The target is dihydrofolate reductase from Entomoplasmatales: MIKLVWAQSMNGVIAKDNNLPWNIKEEMQHFVKTTINHDVLMGRKTWDSLYQKPLKHRKNIVLSHQKNLQLPEGVLLISDLNNFIKPYQNSSKELIVIGGREVFDLVLPYADELIVSYIKDNYVGDIYAPNINSDEWHSTSVEPHLLFDVVTYVRNS

The starting design is a 92-residue minibinder: MLEEVKKRIKKEAEEIFKELGAKDEDFEFNFKESSENSDDVEGFSVSKAFETEDGENYIFFAFTLNEEGDLELSVMDADTGEIVKEKFIKAN

A model of the two together, with the target as the first chain:
Amino acid sequence: MIKLVWAQSMNGVIAKDNNLPWNIKEEMQHFVKTTINHDVLMGRKTWDSLYQKPLKHRKNIVLSHQKNLQLPEGVLLISDLNNFIKPYQNSSKELIVIGGREVFDLVLPYADELIVSYIKDNYVGDIYAPNINSDEWHSTSVEPHLLFDVVTYVRNS
Amino acid sequence: MLEEVKKRIKKEAEEIFKELGAKDEDFEFNFKESSENSDDVEGFSVSKAFETEDGENYIFFAFTLNEEGDLELSVMDADTGEIVKEKFIKAN
């Protein structure tokens, strides 16, 4: 079971200068609740945006081809995405992908669910969310909040 | 006026960090201004993750509530998403 999780602005922004453009505590609460106690995959830039501190109570996995990358104990470095994701395919075992855009693009062909927070404003940014093709994906739920909505997508049959 | 509000947030944050037993380290705050067209600043927000000596992870939040500079401060448990502290501060 492979899930992609991200937050984007109305105009599709997910990052500016390797940070979120917004501070919305209820959206961060949603992120924690969605990811806690799961295996979490991210790219090196996303890892850097966490100031190289692992997300506690989650297995942190960093995708990078840098062999000399120094990681704290308990953080897994991978460079072979296709072999790494095999145990999660057609399995109840869950992998949650949290970014960035390049890792979303690489994993999207294998994803079973997308869990997207739509921030109710436009932001200036330099990294944009992947397009969700309506021929391939449909929404199954919308969870409304004051400053954002959470939309869950599954693949079309 | 915005620099004064930023200084006030930093002081409040440091008091909260000390109260909760934050590890000693230099704190860098990521202030984000709320402005639609970059010419006007209506207010701003900040967040800062910190770890305690007991190994707890928290996220501090602060944002302006109005044009007068009233503030909401909160601390969230980063592992559960629960709010463990809230403080409302009137502008001087």

The binder's strands lie against a target helix carrying Lys25, Met28 and Gln29, the loop from Leu20 to Asn23, and a second loop at Lys56 and His57. All structures and changes in binding come from a prediction model's assessment of each variant, not from experiment. Edited residues always belong to the binder, and the residues they touch to the target. Each mutant is built on and compared with the template, the best design so far.

The first mutant is Met76Tyr + Ile83Val + Glu86Tyr. These strand positions face the helix: Met76 packs against Met28 and Gln29, Ile83 against Lys25 and Gln29, and Glu86 forms a salt bridge with Lys25. The mutant underperforms in silico and has no reliable binding pose. Losing the charge pair and crowding the helix with tyrosine may both contribute.

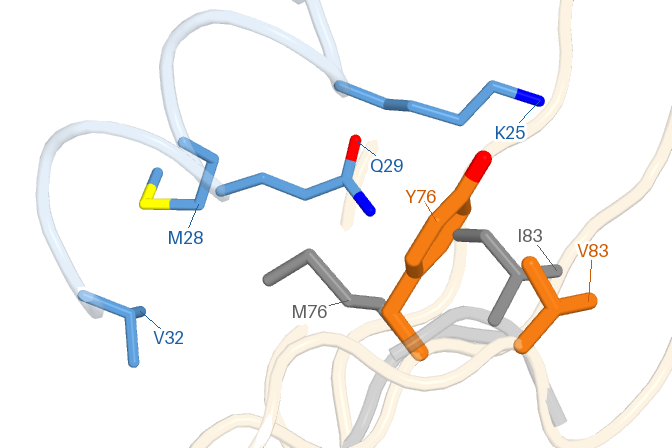
Met76Tyr + Ile83Val overlaid on the template pose near target Lys25, Met28 and Gln29, with old side chains gray, new ones orange and target residues blue. Here and below, any dashes link polar atoms that lie close in one sampled model; the text follows the consensus of the predictions, so the two can differ.

Ser45Glu + Val46Pro + Met76Ala alters strands 2 and 4. Ser45 hydrogen-bonds to Asn23, Val46 grazes it, and Met76 rests on the helix. The combination is expected to reduce affinity, and its placement is uncertain. Proline lacks the backbone NH used in strand pairing, while alanine probably leaves a gap beside Met28.

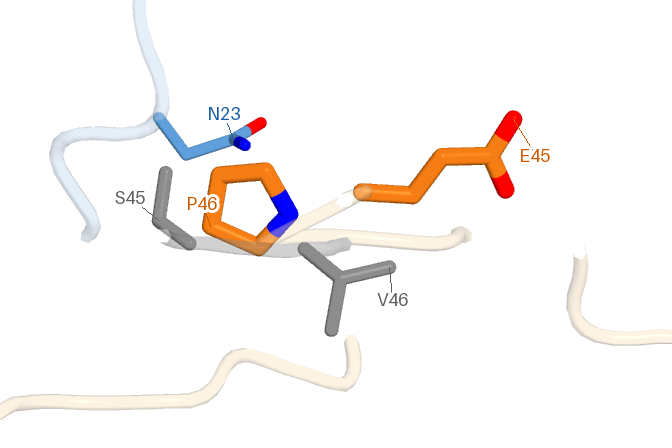
Ser45Glu + Val46Pro overlaid on the template pose beside target Asn23.

In Glu72Arg + Ser74Thr + Asp79Ile, the first two positions make a salt bridge and a hydrogen bond to Lys25 from strand 4, and loop residue Asp79 lies against Lys56 and His57. Reduced affinity is expected, with no dependable pose. Removing acids near lysines, and adding a positive charge, plausibly spoils the electrostatic match.

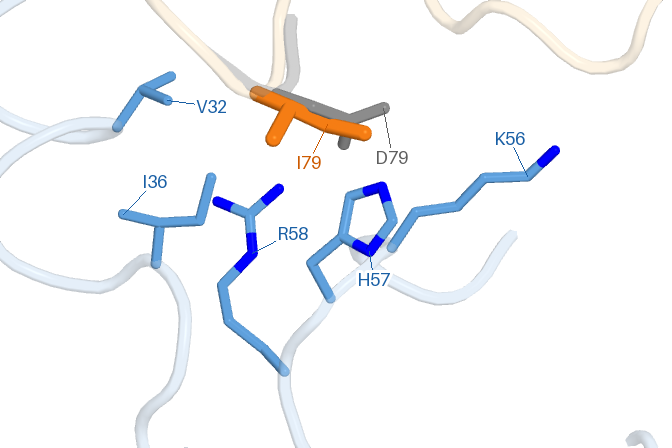
Asp79Ile overlaid on the template pose near target Lys56, His57 and Arg58.

Next is Glu25Phe + Lys32Asn + Ile83Leu. The binder's Glu25 has no lasting contact, and Ile83 meets the helix. Lys32, on strand 1, hydrogen-bonds to the Leu20 backbone and lies along Pro21 and Trp22. This mutant underperforms in silico, without settling into a clear pose. Asparagine may be too short to reach that backbone.

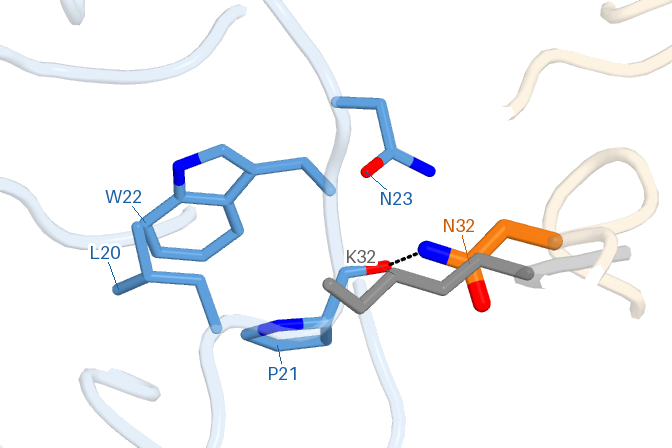
Lys32Asn with target Leu20 through Asn23.

Glu25Tyr + Phe61Met changes the same loop glutamate and a strand 3 ring that presses on Lys25 and Met28. The pair is expected to reduce affinity, and the model cannot place it securely. Flexible methionine may be a poor substitute for a flat, rigid packing surface.

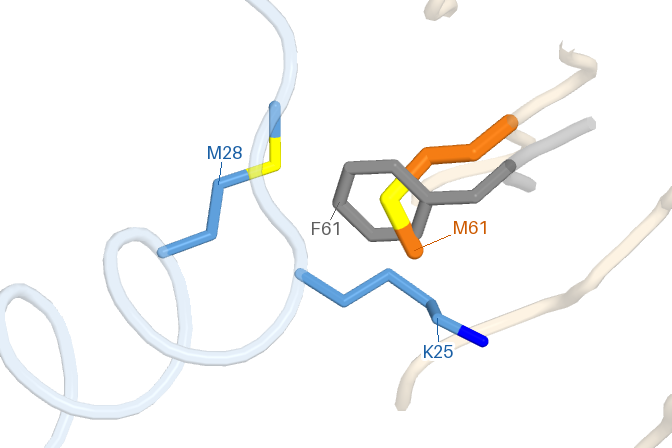
Phe61Met with target Lys25 and Met28.

Ser45Leu + Met76Thr + Ile83Leu replaces a hydrogen-bond partner of Asn23 and two side chains lying on the helix. It underperforms in silico, and no trustworthy pose emerges. Leucine cannot replace the serine hydroxyl, and threonine probably falls short of methionine's reach.

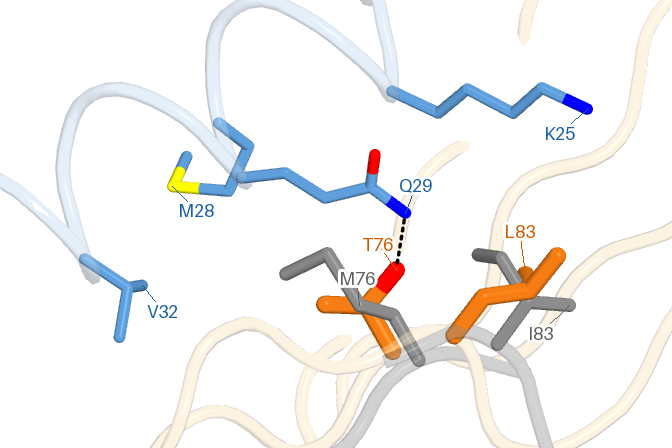
Met76Thr + Ile83Leu facing target Lys25, Met28, Gln29 and Val32.

Lys32Arg + Gly81Glu + Glu82Lys changes the lysine bonded to Leu20 and two strand 5 residues: Gly81 hydrogen-bonds to Gln29 through its backbone, and Glu82 brushes Gln29. The expected effect is reduced affinity, with an unresolved pose. A side chain at 81 may obstruct the close approach that glycine allows.

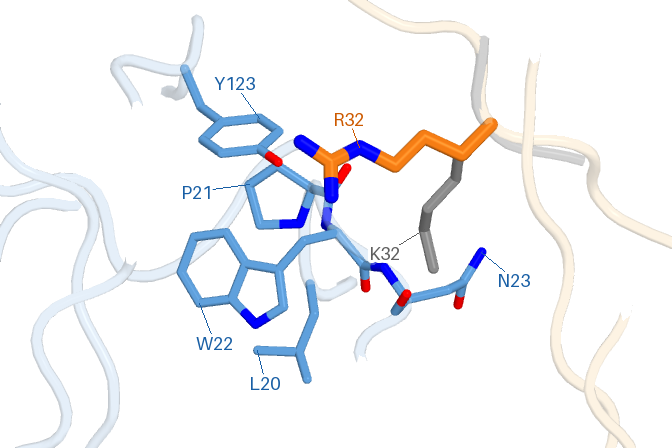
Lys32Arg overlaid on the template pose near target Leu20, Pro21 and Trp22.

Of the positions in Val5Ile + Asn30Asp + Ser45Gly, on helix 1 and strands 1 and 2, only Ser45 holds a steady contact, with Asn23. The mutant underperforms in silico and lacks a convincing pose. Glycine removes the hydroxyl and may also loosen the strand.

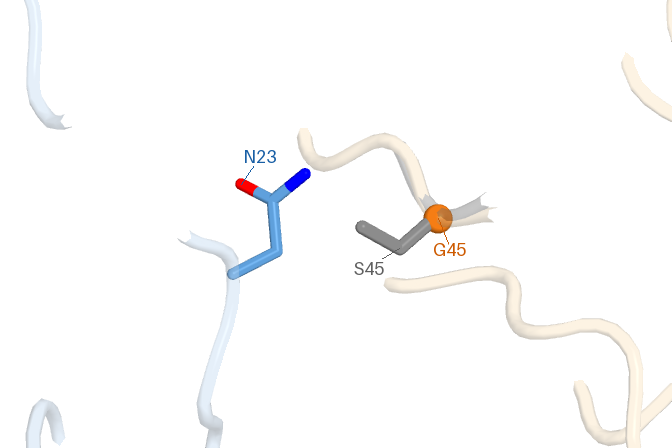
Ser45Gly overlaid on the template pose beside target Asn23.

Glu51Val + Gly55Val + Gly81Arg edits a strand 2 glutamate with no stable contact and two glycines whose backbones bond to Lys56 and Gln29, respectively. These edits are expected to reduce affinity, and the pose is again uncertain. Larger residues may not fit where the backbone comes so close.

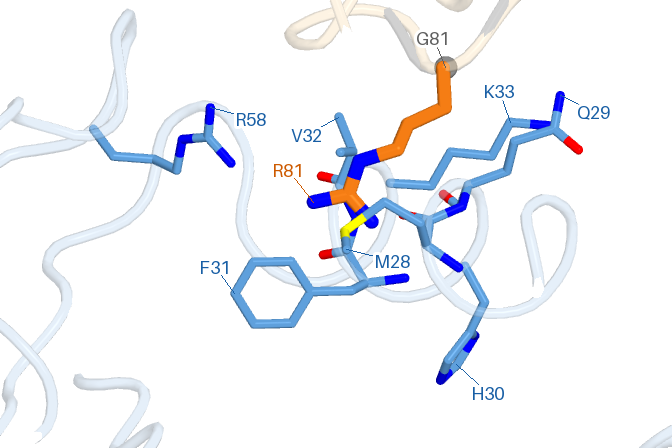
Gly81Arg overlaid on the template pose near target Gln29, Val32, Lys33 and Arg58.

In Val46Ala + Thr80Val, strand residue Val46 only skims Asn23, and loop residue Thr80 skims Val32 and Lys33. The mutant outperforms in silico by a wide margin and becomes the template. Ala46 remains peripheral, but Val80 packs against Ile36, and the binder's Glu82 gains a salt bridge to the target's Lys33. Swapping a hydroxyl for a methyl likely suits this nonpolar patch, although the two edits are not tested separately.

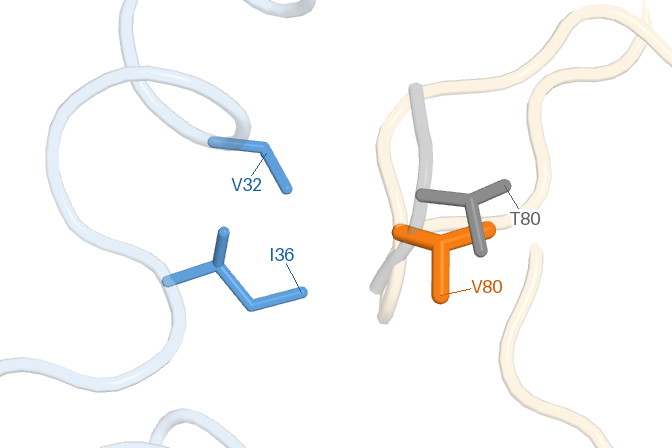
Thr80Val with target Val32 and Ile36.

Glu36Val + Ile83Tyr changes a loop glutamate lightly touching Tyr123 and the isoleucine now resting on Gln29. A large reduction in affinity is expected, and no reliable pose remains. Tyrosine may be too bulky against the helix, though the loop edit could also be responsible.

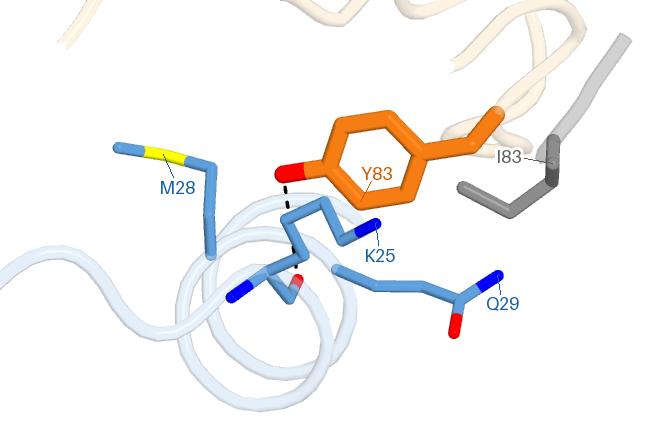
Ile83Tyr facing target Lys25, Met28 and Gln29.

Lys7Glu + Asn30Asp + Glu33Lys involves helix and loop positions without steady contacts, plus Asn30, whose backbone now bonds to Asn23. The set is expected to enhance affinity and is carried forward. Asp30 keeps that bond, Glu7 makes no lasting contact, and the new lysine just reaches Pro21 and Tyr123. These contacts do not explain the gain.

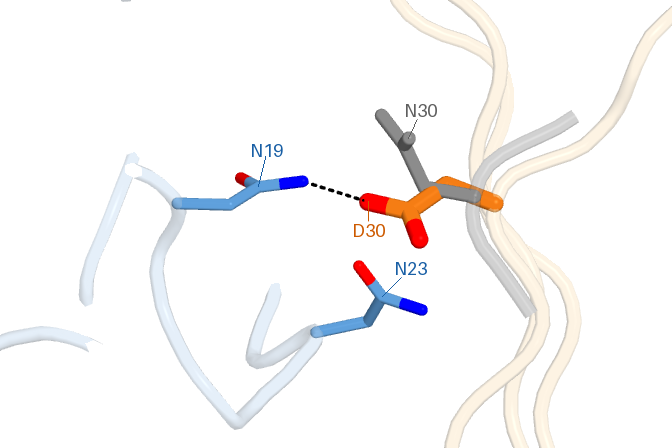
Asn30Asp with target Asn19 and Asn23.

In Ser34Thr + Gly43Asn + Ile83Val, loop residue Ser34 makes a backbone hydrogen bond to Tyr123, Gly43 on strand 2 has no steady partner, and Ile83 leans on Lys25. The mutant underperforms badly in silico. Thr34 only grazes Asp121 and Tyr123, Val83 only grazes the helix, and Asn43 gains no contact. Branching at 34, or losing glycine at 43, may reshape the loop.

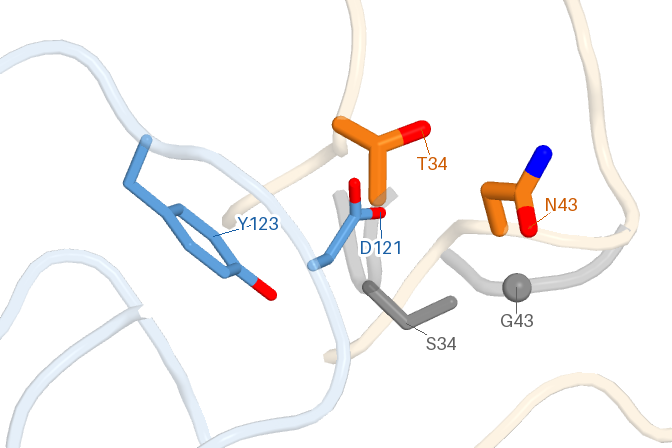
Ser34Thr + Gly43Asn near target Asp121 and Tyr123, with the template overlaid on the mutant pose.

Ser35Gly + Thr64Val + Ile83Val alters a loop serine hydrogen-bonded to Asp121, a strand 3 threonine without steady contact, and the isoleucine on Lys25. It outperforms in silico and becomes the template. Gly35 makes a backbone hydrogen bond to Tyr123, and the binder's Glu36 pairs backbone to backbone with Asn122. Glycine's flexibility probably lets the loops meet. Val64 stays out of contact, Ile59 packs on the target's Met28, and Val83 keeps the Lys25 contact, so valine at 83 alone is unlikely to explain the previous loss.

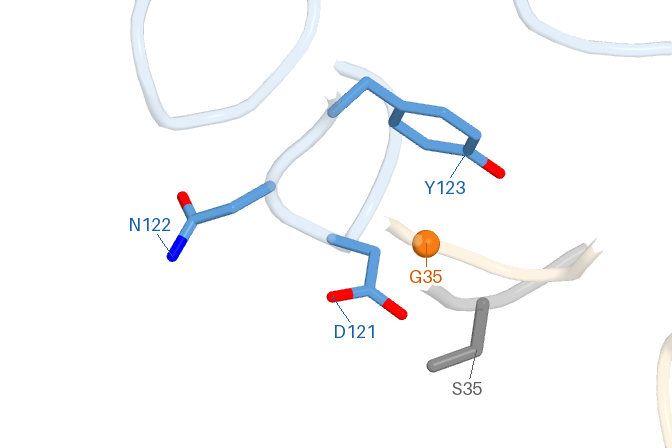
Ser35Gly with target Asp121, Asn122 and Tyr123.

Lys32Leu + Gly35Phe replaces the lysine, now bonded to the backbones of Leu20 and Trp22, and the glycine bonded to Tyr123. The pair is expected to reduce affinity. Leu32 still packs on Pro21 and Trp22 but cannot make the hydrogen bonds. Phe35 merely brushes Asp121, and Glu36 loses its hold on Asn122 and Tyr123, suggesting that bulk pushes the loops apart.

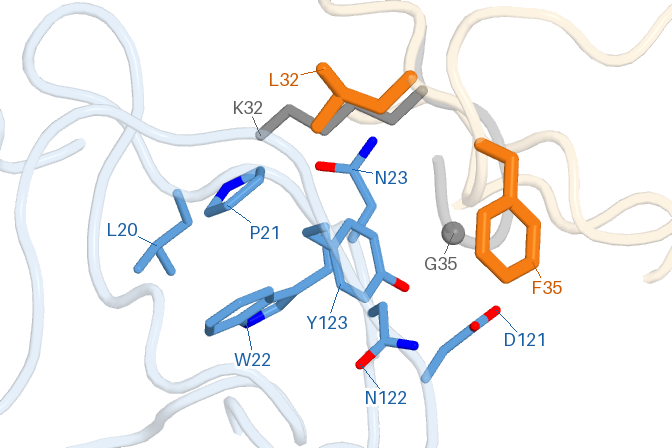
Lys32Leu + Gly35Phe with target Leu20 through Asn23 and Asp121 through Tyr123.

Lys32Asp + Gly35Leu + Glu36Trp changes those same two residues and Glu36, which bonds to Asn122 and lies along Asn122 through Val124. This mutant underperforms in silico. Asp32 and Leu35 lose steady contact, and Trp36 packs only on Tyr123. The binder's Asp30 and Ser45 release Asn23, although Phe61 gains Ile24. Aspartate, short and negative, is probably ill suited to backbone carbonyls that welcome lysine.

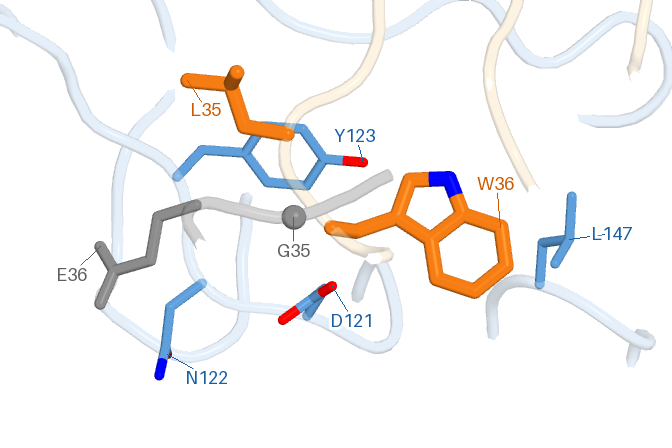
Glu36Trp + Gly35Leu near target Asp121 through Tyr123, with the template overlaid on the mutant pose.

Glu36Ile + Ala46Phe + Ala49Met edits the Asn122 partner and two strand 2 alanines, the first skimming Asn23 and the second Tyr51 and Gln52. Reduced affinity is expected. Met49 packs on Tyr51, but Phe46 adds little and the new isoleucine retains only Tyr123. The binder also loses the Asp30 bond to Asn23 and Asn57's packing on Gln52. The added nonpolar contact apparently cannot repay these losses.

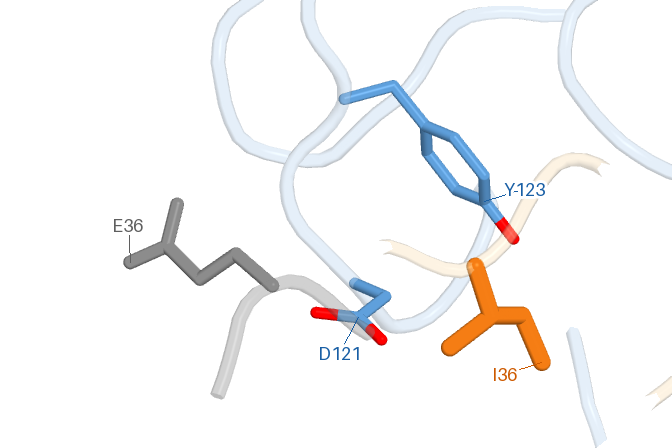
Glu36Ile near target Asp121 and Tyr123, with the template overlaid on the mutant pose.

In Asp30Ser + Ala49Gly + Glu86Trp, Asp30 bonds to Asn19 and, through its backbone, Asn23. Ala49 grazes Tyr51 and Gln52, and Glu86 pairs with Lys25. The mutant is expected to reduce affinity sharply. Ser30 keeps only the backbone bond, Trp86 has no steady contact, and Glu36 leaves Asn122 and Tyr123. New backbone bonds from Gly49 to Tyr51 and Gly35 to Asp121 seem insufficient to offset this and the loss of both carboxylates.

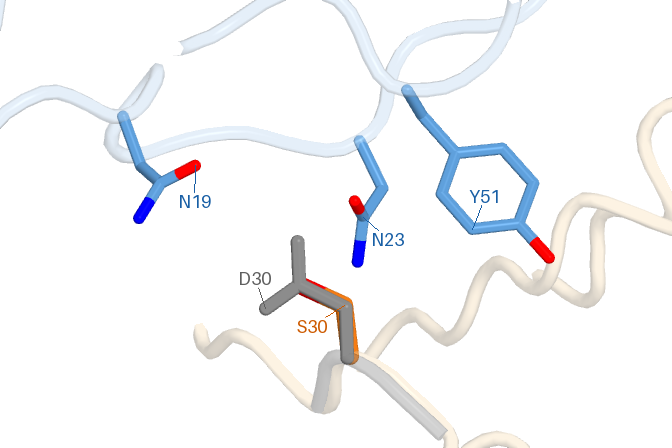
Asp30Ser with target Asn19, Asn23 and Tyr51.

The best design carries Lys7Glu + Asn30Asp + Glu33Lys + Ser35Gly + Val46Ala + Thr64Val + Thr80Val + Ile83Val. It far outperforms the start in silico, with a confidently predicted interface: MLEEVKERIKKEAEEIFKELGAKDEDFEFDFKKSGENSDDVEGFSASKAFETEDGENYIFFAFVLNEEGDLELSVMDADVGEVVKEKFIKAN

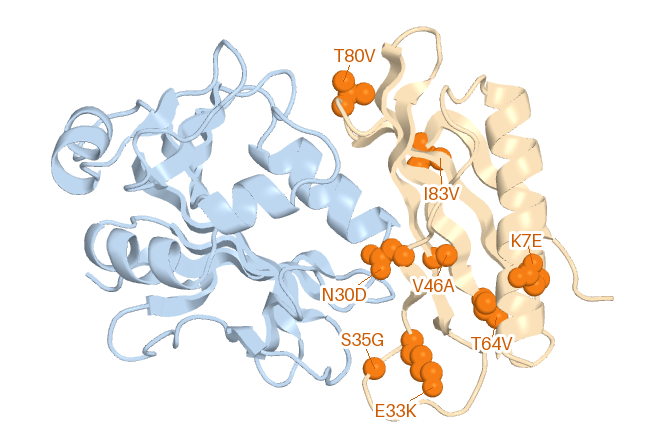
The final complex, with the target pale blue, the binder pale orange and side chains differing from the start as orange spheres.

Against the target helix, the predictions favor charge pairs surrounding a nonpolar patch. The binder's Glu72, Glu86 and Ser74 engage Lys25, and Glu82 engages Lys33. Ile59, Phe61 and Met76 cover Met28, Val83 rests on Lys25, and Val80 reaches Ile36.

Against the target loops, they favor hydrogen bonding and close backbone approach. The binder needs a long donor at 32 for the Leu20 and Trp22 backbones, small hydroxyls at 45 and 47 for Asn23, aspartate at 30 for Asn19, and Gly35 and Glu36 alongside Asn122 and Tyr123.

The predictions disfavor removing the acids around target Lys25, shortening binder residues 32 or 76, enlarging the glycines at 35 and 81, and placing hydrophobic residues at 36. Because every mutant combines edits, these preferences are inferences rather than isolated effects.